# An antibody Fv against a bacterial clan AA aspartic protease

Target sequence: MANKKANINLALDTGATATVISAKRLERLGYDLKNPEDEIYITTGSGLVFVPKVKIEKLTALGNTKENFLVVAHDLPPTVSVDGVLGLDFMRGHVLTVDFIQGFIELQ

Starting Fv: VH: QVQLQESGPGLVAPSQSLSITCTVSGFSLAKRAINWVRQPPGKGLEWLGMIFSDGSTYYNSALKSRLSISKDNSKSQVFLKMNSLHTDDTARYYCARPYRSSLAYWGQGTTVTVSS VL: DIVLTQSPASLSASVGETVTITCRASGNLGNLLAWYQQKQGKSPQLLVYYASNLDDGVPSRFSGSGSGTQYSLKINSLQPDDFGSYYCQHMGGKVTFGGGTKLEIK

The site on the protease centres on a strand running from Gly47 to Pro52, flanked by the Leu33–Pro36 loop and the strand carrying Asp38, Glu39 and Tyr41. All structures and binding effects here come from computation rather than experiment.

Antibody residues carry H: (heavy chain) or L: (light chain), and unprefixed residues belong to the target. Numbering is sequential along each chain. Each trial is compared with the baseline, the best design up to that point.

## Trial 1

L:p.Leu29Ile alters a CDR-L1 leucine that only grazes Ser46. Predicted binding is essentially unchanged, and the starting design remains the baseline. Isoleucine makes the same marginal contact, while elsewhere H:Arg100 settles against Pro52.

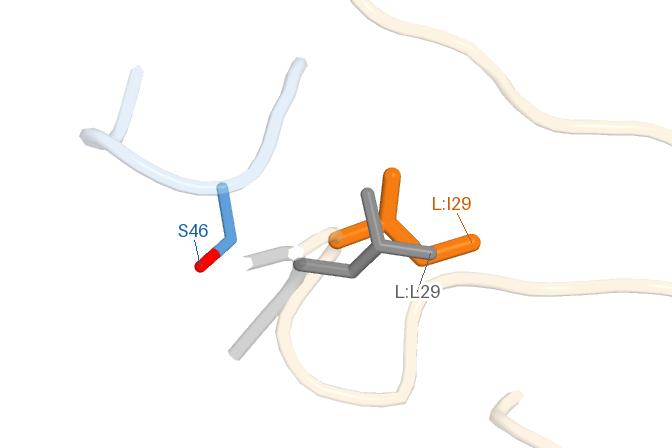
L:p.Leu29Ile beside Ser46, with the old side chain gray, the new one orange and the target blue. In every panel, a dashed line is a polar contact in that particular model; some don't hold up in repeat predictions, and the text doesn't count them.

## Trial 2

H:p.Arg97Ser shortens a CDR-H3 arginine that hydrogen-bonds to Asn35 and the Lys34 backbone. The variant is predicted to bind more weakly and is dropped. Serine, probably too short to reach the loop, holds no steady contact. H:Arg32 also trades its bond to the Pro36 backbone for a salt bridge with Glu39.

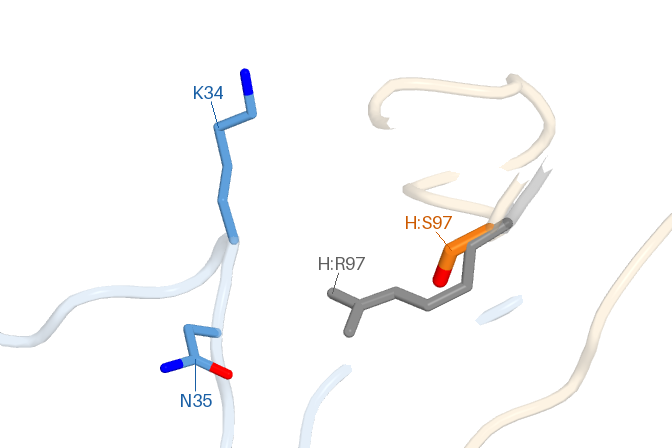
H:p.Arg97Ser with Lys34 and Asn35.

## Trial 3

H:p.Pro98Met + L:p.Leu32Trp changes a CDR-H3 proline resting on Phe50 and a CDR-L1 leucine lying against Ser46, Gly47 and Val49. The modelled interface deteriorates sharply, and neither replacement is kept. No reliable binding arrangement emerges. Losing proline's rigidity or crowding the strand with tryptophan could each be responsible.

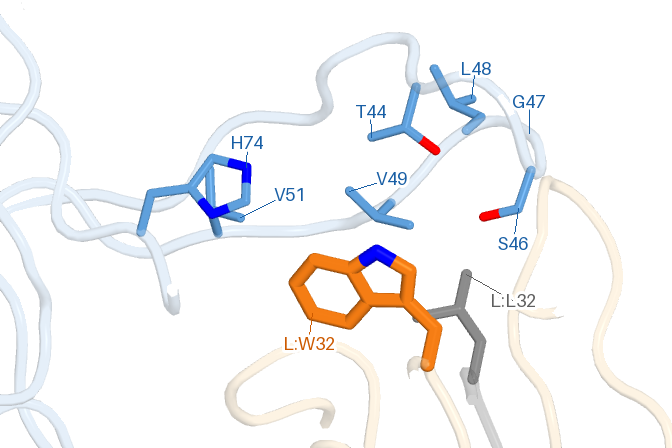
L:p.Leu32Trp amid target residues including Ser46, Gly47 and Val49.

## Trial 4

H:p.Arg97Gly + L:p.Asn53Glu removes the side chain bonded to Lys34 and Asn35, and puts a charge at a CDR-L2 position with no steady contact. The pair is predicted to destabilize the complex severely and is discarded. The Fv cannot be placed with confidence. Losing the arginine plausibly contributes, as in trial 2, but the glutamate's share is unknown.

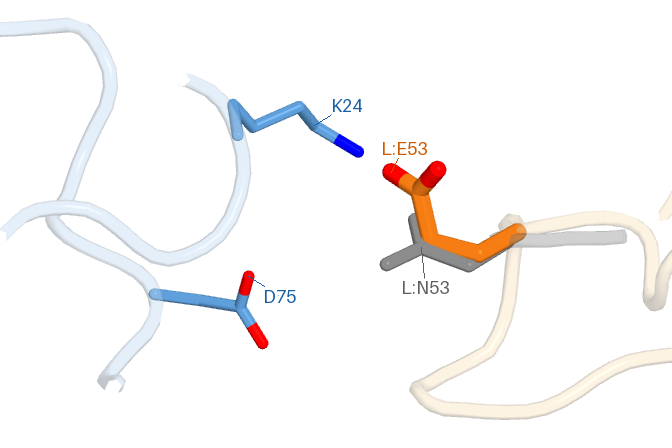
L:p.Asn53Glu near Lys24 and Asp75, with the variant laid onto the earlier design's pose.

## Trial 5

H:p.Arg97Ser + L:p.Tyr50Phe combines the serine of trial 2 with a change to the CDR-L2 tyrosine against Val49 and Asp75. Weaker binding is predicted, so the baseline stands. H:Ser97 again has no steady partner, and L:Phe50 shifts toward Leu76 and Pro77. H:Arg100 gains a salt bridge to Glu27 but loses its backbone pairing with Phe50. The rearrangement apparently cannot make up for the missing arginine.

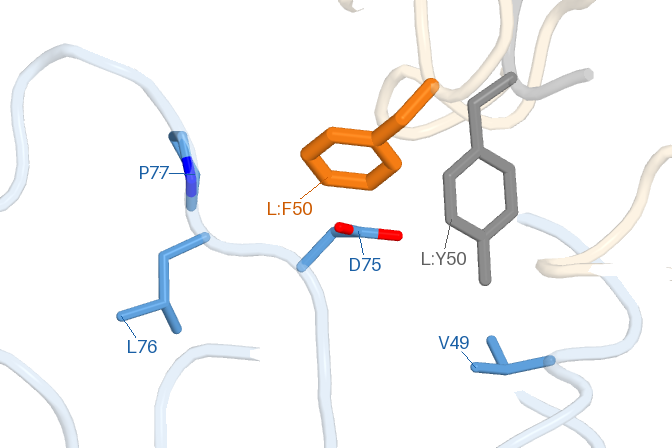
L:p.Tyr50Phe with Val49, Asp75, Leu76 and Pro77.

## Trial 6

H:p.Arg97Asn + H:p.Ser101Lys replaces the arginine holding Lys34 and Asn35 along with a CDR-H3 serine bonded to the Leu48 backbone. This variant is predicted to bind far more weakly and is set aside. It yields no trustworthy pose. Asparagine may lack arginine's reach, and lysine may fit poorly beside the strand, but the effects cannot be separated.

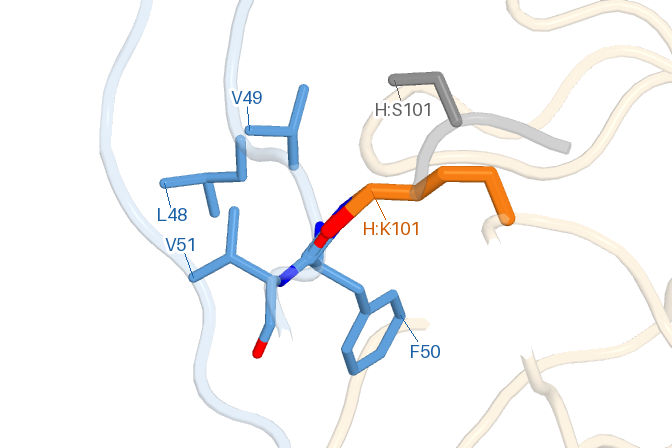
H:p.Ser101Lys alongside Leu48 to Val51.

## Trial 7

H:p.Arg32Phe + H:p.Arg100Tyr exchanges two arginines for aromatics. H:Arg32, in CDR-H1, bonds to the Pro36 backbone and lies against Pro36, Asp38 and Glu39. H:Arg100, in CDR-H3, pairs backbones with Phe50 and forms a salt bridge with Asp75.

The modelled interface improves, and this becomes the baseline. H:Phe32 keeps the packing without the hydrogen bond, and H:Ala33 gains a backbone bond to Glu39. H:Tyr100 retains the Phe50 pairing, covers Val49, Val51 and Pro52, and bonds to the Ala73 backbone, while L:Tyr50 loses its packing. A ring seems suited to that nonpolar patch, though neither replacement can be credited alone.

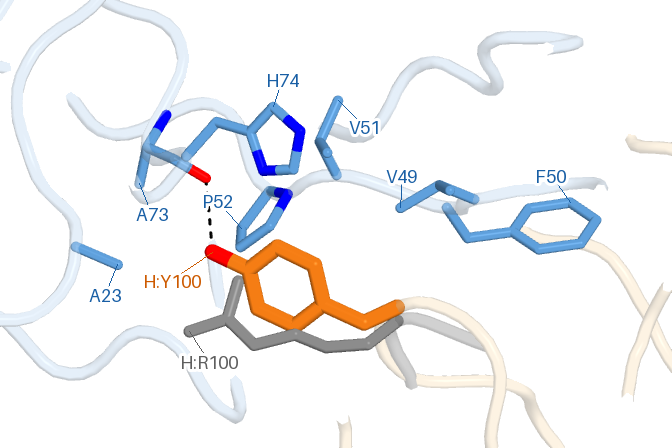
H:p.Arg100Tyr with Val49, Phe50, Val51, Pro52 and Ala73.

## Trial 8

L:p.Asn53Ser + L:p.Gly92Ala involves an asparagine now brushing Asp75 and a CDR-L3 glycine just touching Gly47 and Leu48. The combination is predicted to destabilize the complex and is not retained. Serine loses its faint contact, and alanine adds none. Glycine's backbone freedom may matter, but these small contact changes explain little.

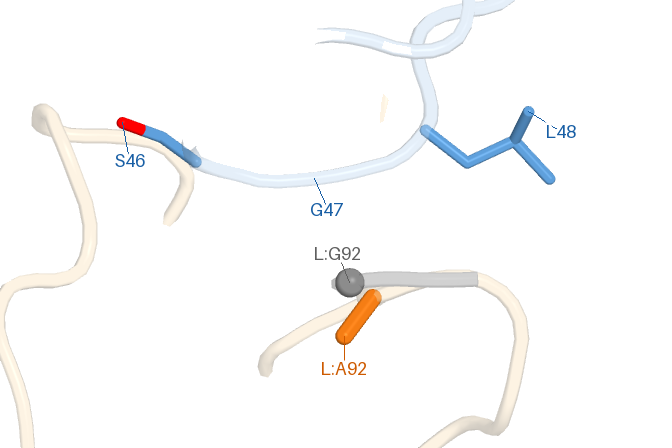
L:p.Gly92Ala near Ser46, Gly47 and Leu48.

## Trial 9

H:p.Tyr100Arg + L:p.Gly93Lys reverts the tyrosine covering Val49, Val51 and Pro52, and replaces a CDR-L3 glycine that skims Leu48. Predicted binding hardly moves, so the baseline keeps its tyrosine. Arginine preserves the Phe50 pairing and Pro52 contact, lysine finds no steady partner, and the H:Ala33 bond to Glu39 disappears. The backbone pairing may matter more than the ring, which hints that H:Phe32 contributed in trial 7.

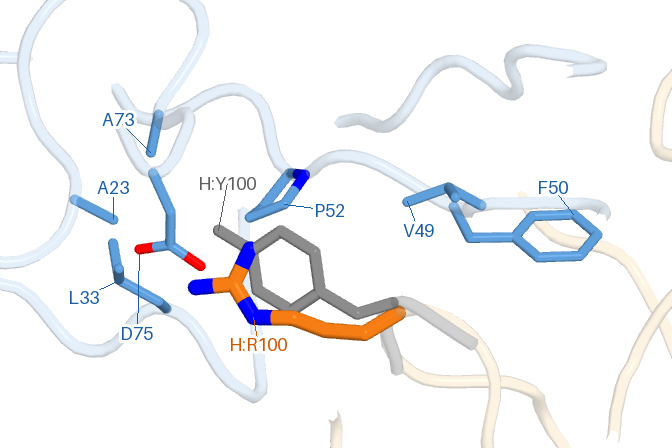
H:p.Tyr100Arg with target residues including Val49, Phe50, Pro52 and Asp75.

## Trial 10

L:p.Leu29Ile returns, now alongside H:Phe32 and H:Tyr100, at the leucine grazing Ser46. The variant is predicted to bind more tightly and becomes the baseline. Isoleucine still only grazes Ser46, so the contacts do not account for the gain. Given trial 1, any benefit appears to depend on the rest of the design.

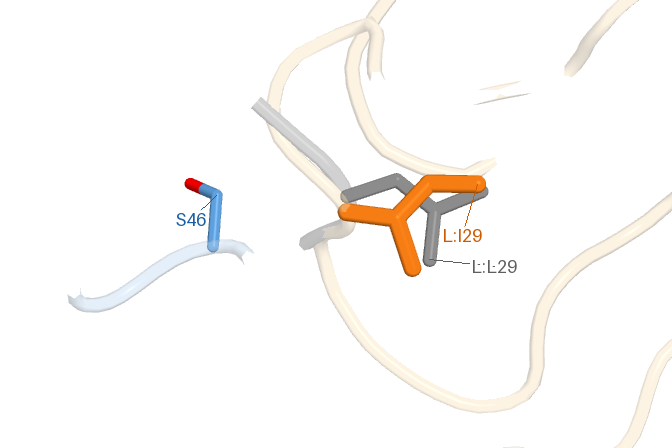
L:p.Leu29Ile next to Ser46.

## Trial 11

L:p.Asn53Thr + L:p.Gly93Pro alters residues in light contact with Asp75 and Leu48, respectively. The modelled interface deteriorates, and both are left behind. Threonine has no steady contact, proline still skims Leu48, and H:Tyr99 loses its contact with Pro52. Proline could constrain CDR-L3 awkwardly, although trial 8 also lost ground when L:Asn53 was replaced.

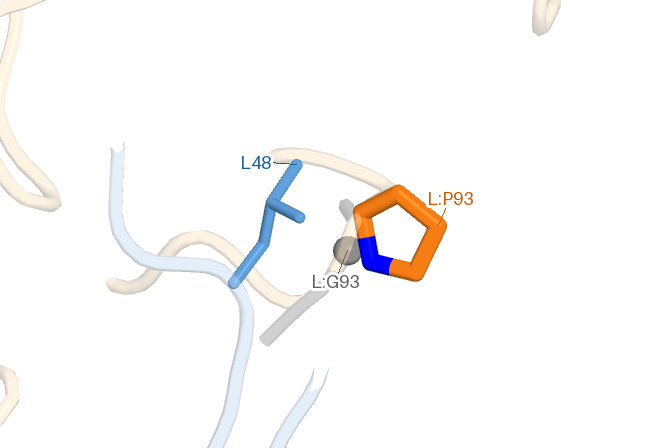
L:p.Gly93Pro near Leu48.

## Trial 12

L:p.Leu32Ile + L:p.Asn53His changes the leucine against Ser46, Gly47 and Val49 and the asparagine brushing Asp75. Much weaker binding is predicted, and the baseline holds. Histidine remains peripheral, but isoleucine misses Val49. L:His90 loses its bond to the Ser46 backbone, and H:Tyr99 leaves Pro52. Branching closer to the backbone may spoil the fit at L:32, though histidine could share the blame.

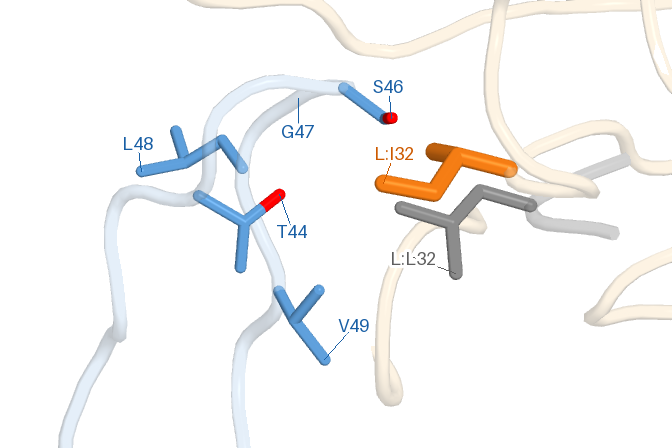
L:p.Leu32Ile with Thr44 and Ser46 to Val49.

## Trial 13

H:p.Ser101Asn enlarges the serine that hydrogen-bonds to the Leu48 backbone. The modelled interface is about as good as before, and the baseline stays. Asparagine gives up the bond and only brushes Leu48 and Val49, suggesting that this bond is dispensable.

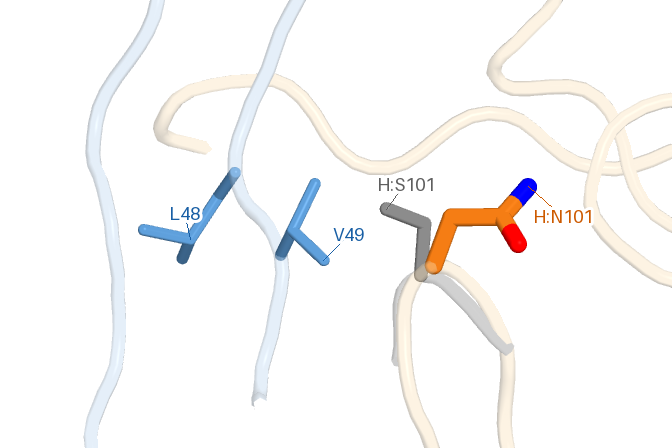
H:p.Ser101Asn beside Leu48 and Val49.

## Trial 14

H:p.Ser101Asn + H:p.Ala104Leu repeats that replacement of the serine bonded to Leu48 and extends a CDR-H3 alanine that scarcely reaches Lys34. Together they are predicted to stabilize the complex, and both enter the baseline.

H:Leu104 lies against Lys34, and L:Asp56 gains a salt bridge to it, while H:Phe32 loses contact with Asp38 and H:Tyr99 with Pro52. Asparagine remains marginal and was neutral alone, so leucine is the likely source of the gain, perhaps by covering the lysine's aliphatic stem.

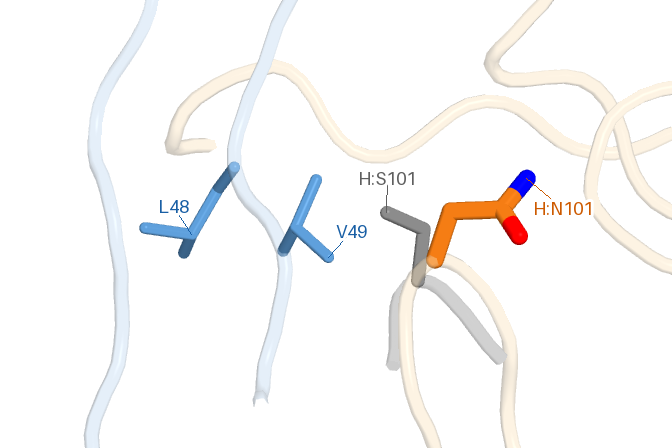
H:p.Ser101Asn with Leu48 and Val49.

## Trial 15

H:p.Tyr58Arg + L:p.Gly93Glu introduces charges at a CDR-H2 tyrosine with no steady contact and at the glycine skimming Leu48. Predicted binding stays level, and neither is adopted. Neither new side chain engages the target steadily, so both probably face solvent.

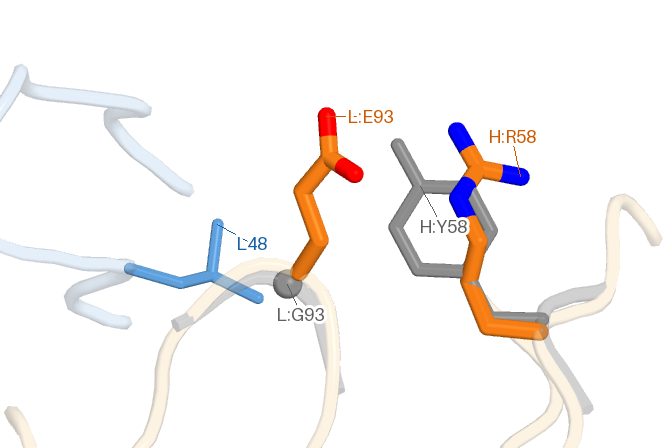
H:p.Tyr58Arg + L:p.Gly93Glu, with Leu48 drawn.

## Trial 16

H:p.Phe52Tyr + L:p.Met91Phe alters a CDR-H2 ring against Tyr41, Leu48 and Phe50, plus a CDR-L3 methionine that contacts Leu48 and Phe50 and pairs backbones with Leu48. The pair is predicted to destabilize the complex greatly and is rejected.

Both new rings retain only Phe50. The backbone pairings at L:91 and H:Tyr100 vanish, and H:Met50 leaves Leu48, although H:Asn101 gains bonds to the strand. The added hydroxyl, the stiffer ring or both probably disturb a close hydrophobic fit.

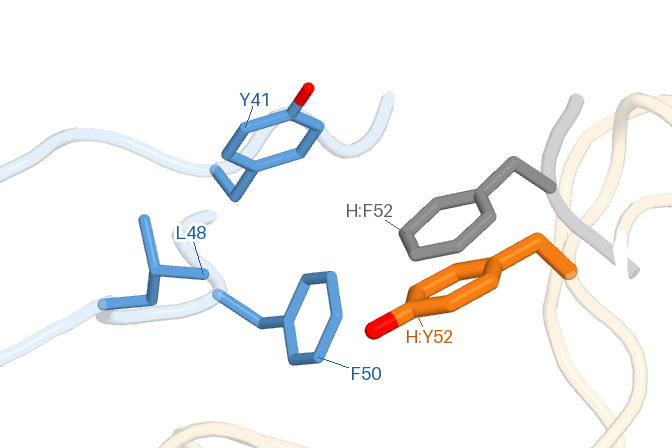
H:p.Phe52Tyr with Tyr41, Leu48 and Phe50.

## Trial 17

H:p.Tyr99Ser + L:p.Asp55Gln removes a CDR-H3 ring lying against Leu33 and Lys34 and neutralizes a CDR-L2 aspartate salt-bridged to Lys34. The modelled interface deteriorates markedly, leaving the baseline in place. Serine merely grazes Phe50, and glutamine just reaches Lys34. L:Asp56 is no longer close to the like-charged Glu27, but that relief seems outweighed by losing both cover and charge pairing at the lysine.

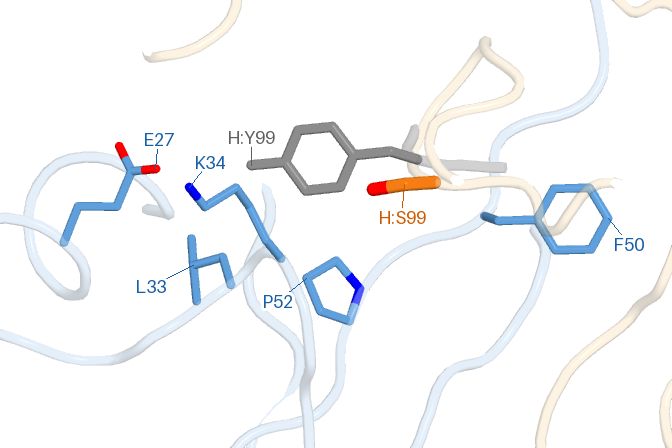
H:p.Tyr99Ser with target residues including Leu33, Lys34 and Phe50.

## Trial 18

H:p.Tyr99Trp + L:p.Gly93Lys enlarges the ring against Leu33 and Lys34 and replaces the glycine near Leu48. No appreciable change in binding is predicted, so neither is carried forward. Tryptophan keeps the packing and bonds to the Leu33 backbone, H:Phe32 regains Asp38, and lysine again has no steady partner. Either large aromatic appears adequate at H:99.

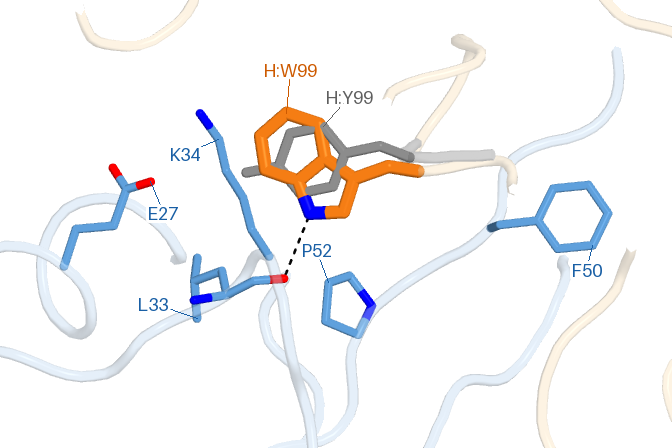
H:p.Tyr99Trp with target residues including Glu27, Leu33 and Lys34.

## The resulting design

The best design overall comes from trial 14 and carries H:p.Arg32Phe + H:p.Arg100Tyr + H:p.Ser101Asn + H:p.Ala104Leu + L:p.Leu29Ile. It is predicted to bind far more tightly than the starting Fv, with a confidently modelled interface.

Final Fv: VH: QVQLQESGPGLVAPSQSLSITCTVSGFSLAKFAINWVRQPPGKGLEWLGMIFSDGSTYYNSALKSRLSISKDNSKSQVFLKMNSLHTDDTARYYCARPYYNSLLYWGQGTTVTVSS VL: DIVLTQSPASLSASVGETVTITCRASGNIGNLLAWYQQKQGKSPQLLVYYASNLDDGVPSRFSGSGSGTQYSLKINSLQPDDFGSYYCQHMGGKVTFGGGTKLEIK

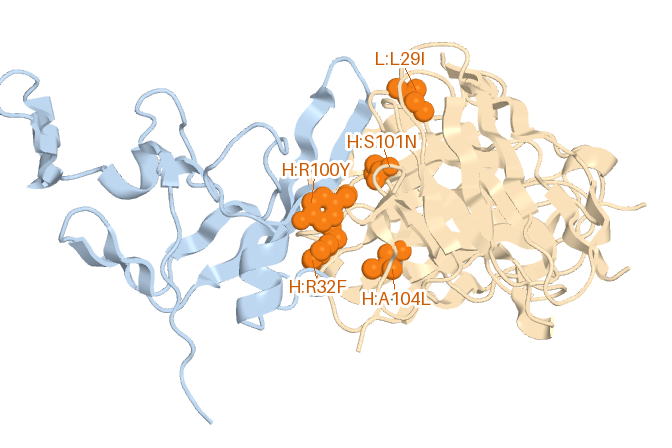
The whole final complex, with the target pale blue, the binder pale orange and side chains that differ from the start as orange spheres.

## What this target wants

The predictions favor a binder that surrounds Lys34. That means a long hydrogen-bonding arginine at H:97, a large aromatic at H:99, leucine at H:104, and acidic partners at L:55 and L:56.

Along the central strand, they favor backbone pairing from L:Met91 to Leu48 and from H:100 to Phe50, where tyrosine or arginine serves. Closely fitted nonpolar side chains complete this face: H:Phe52, H:Pro98, L:Met91 and L:Leu32. H:Phe32 against Pro36 and Glu39 belongs to the favored combination, as does L:Ile29, for reasons the contacts leave open. L:93 tolerates either charge, and H:101 accepts serine or asparagine.

The predictions argue most directly against shortening H:Arg97. On the evidence of paired replacements only, they also disfavor reshaping the hydrophobic residues along the strand, stripping Lys34 of its partners, and replacing L:Asn53.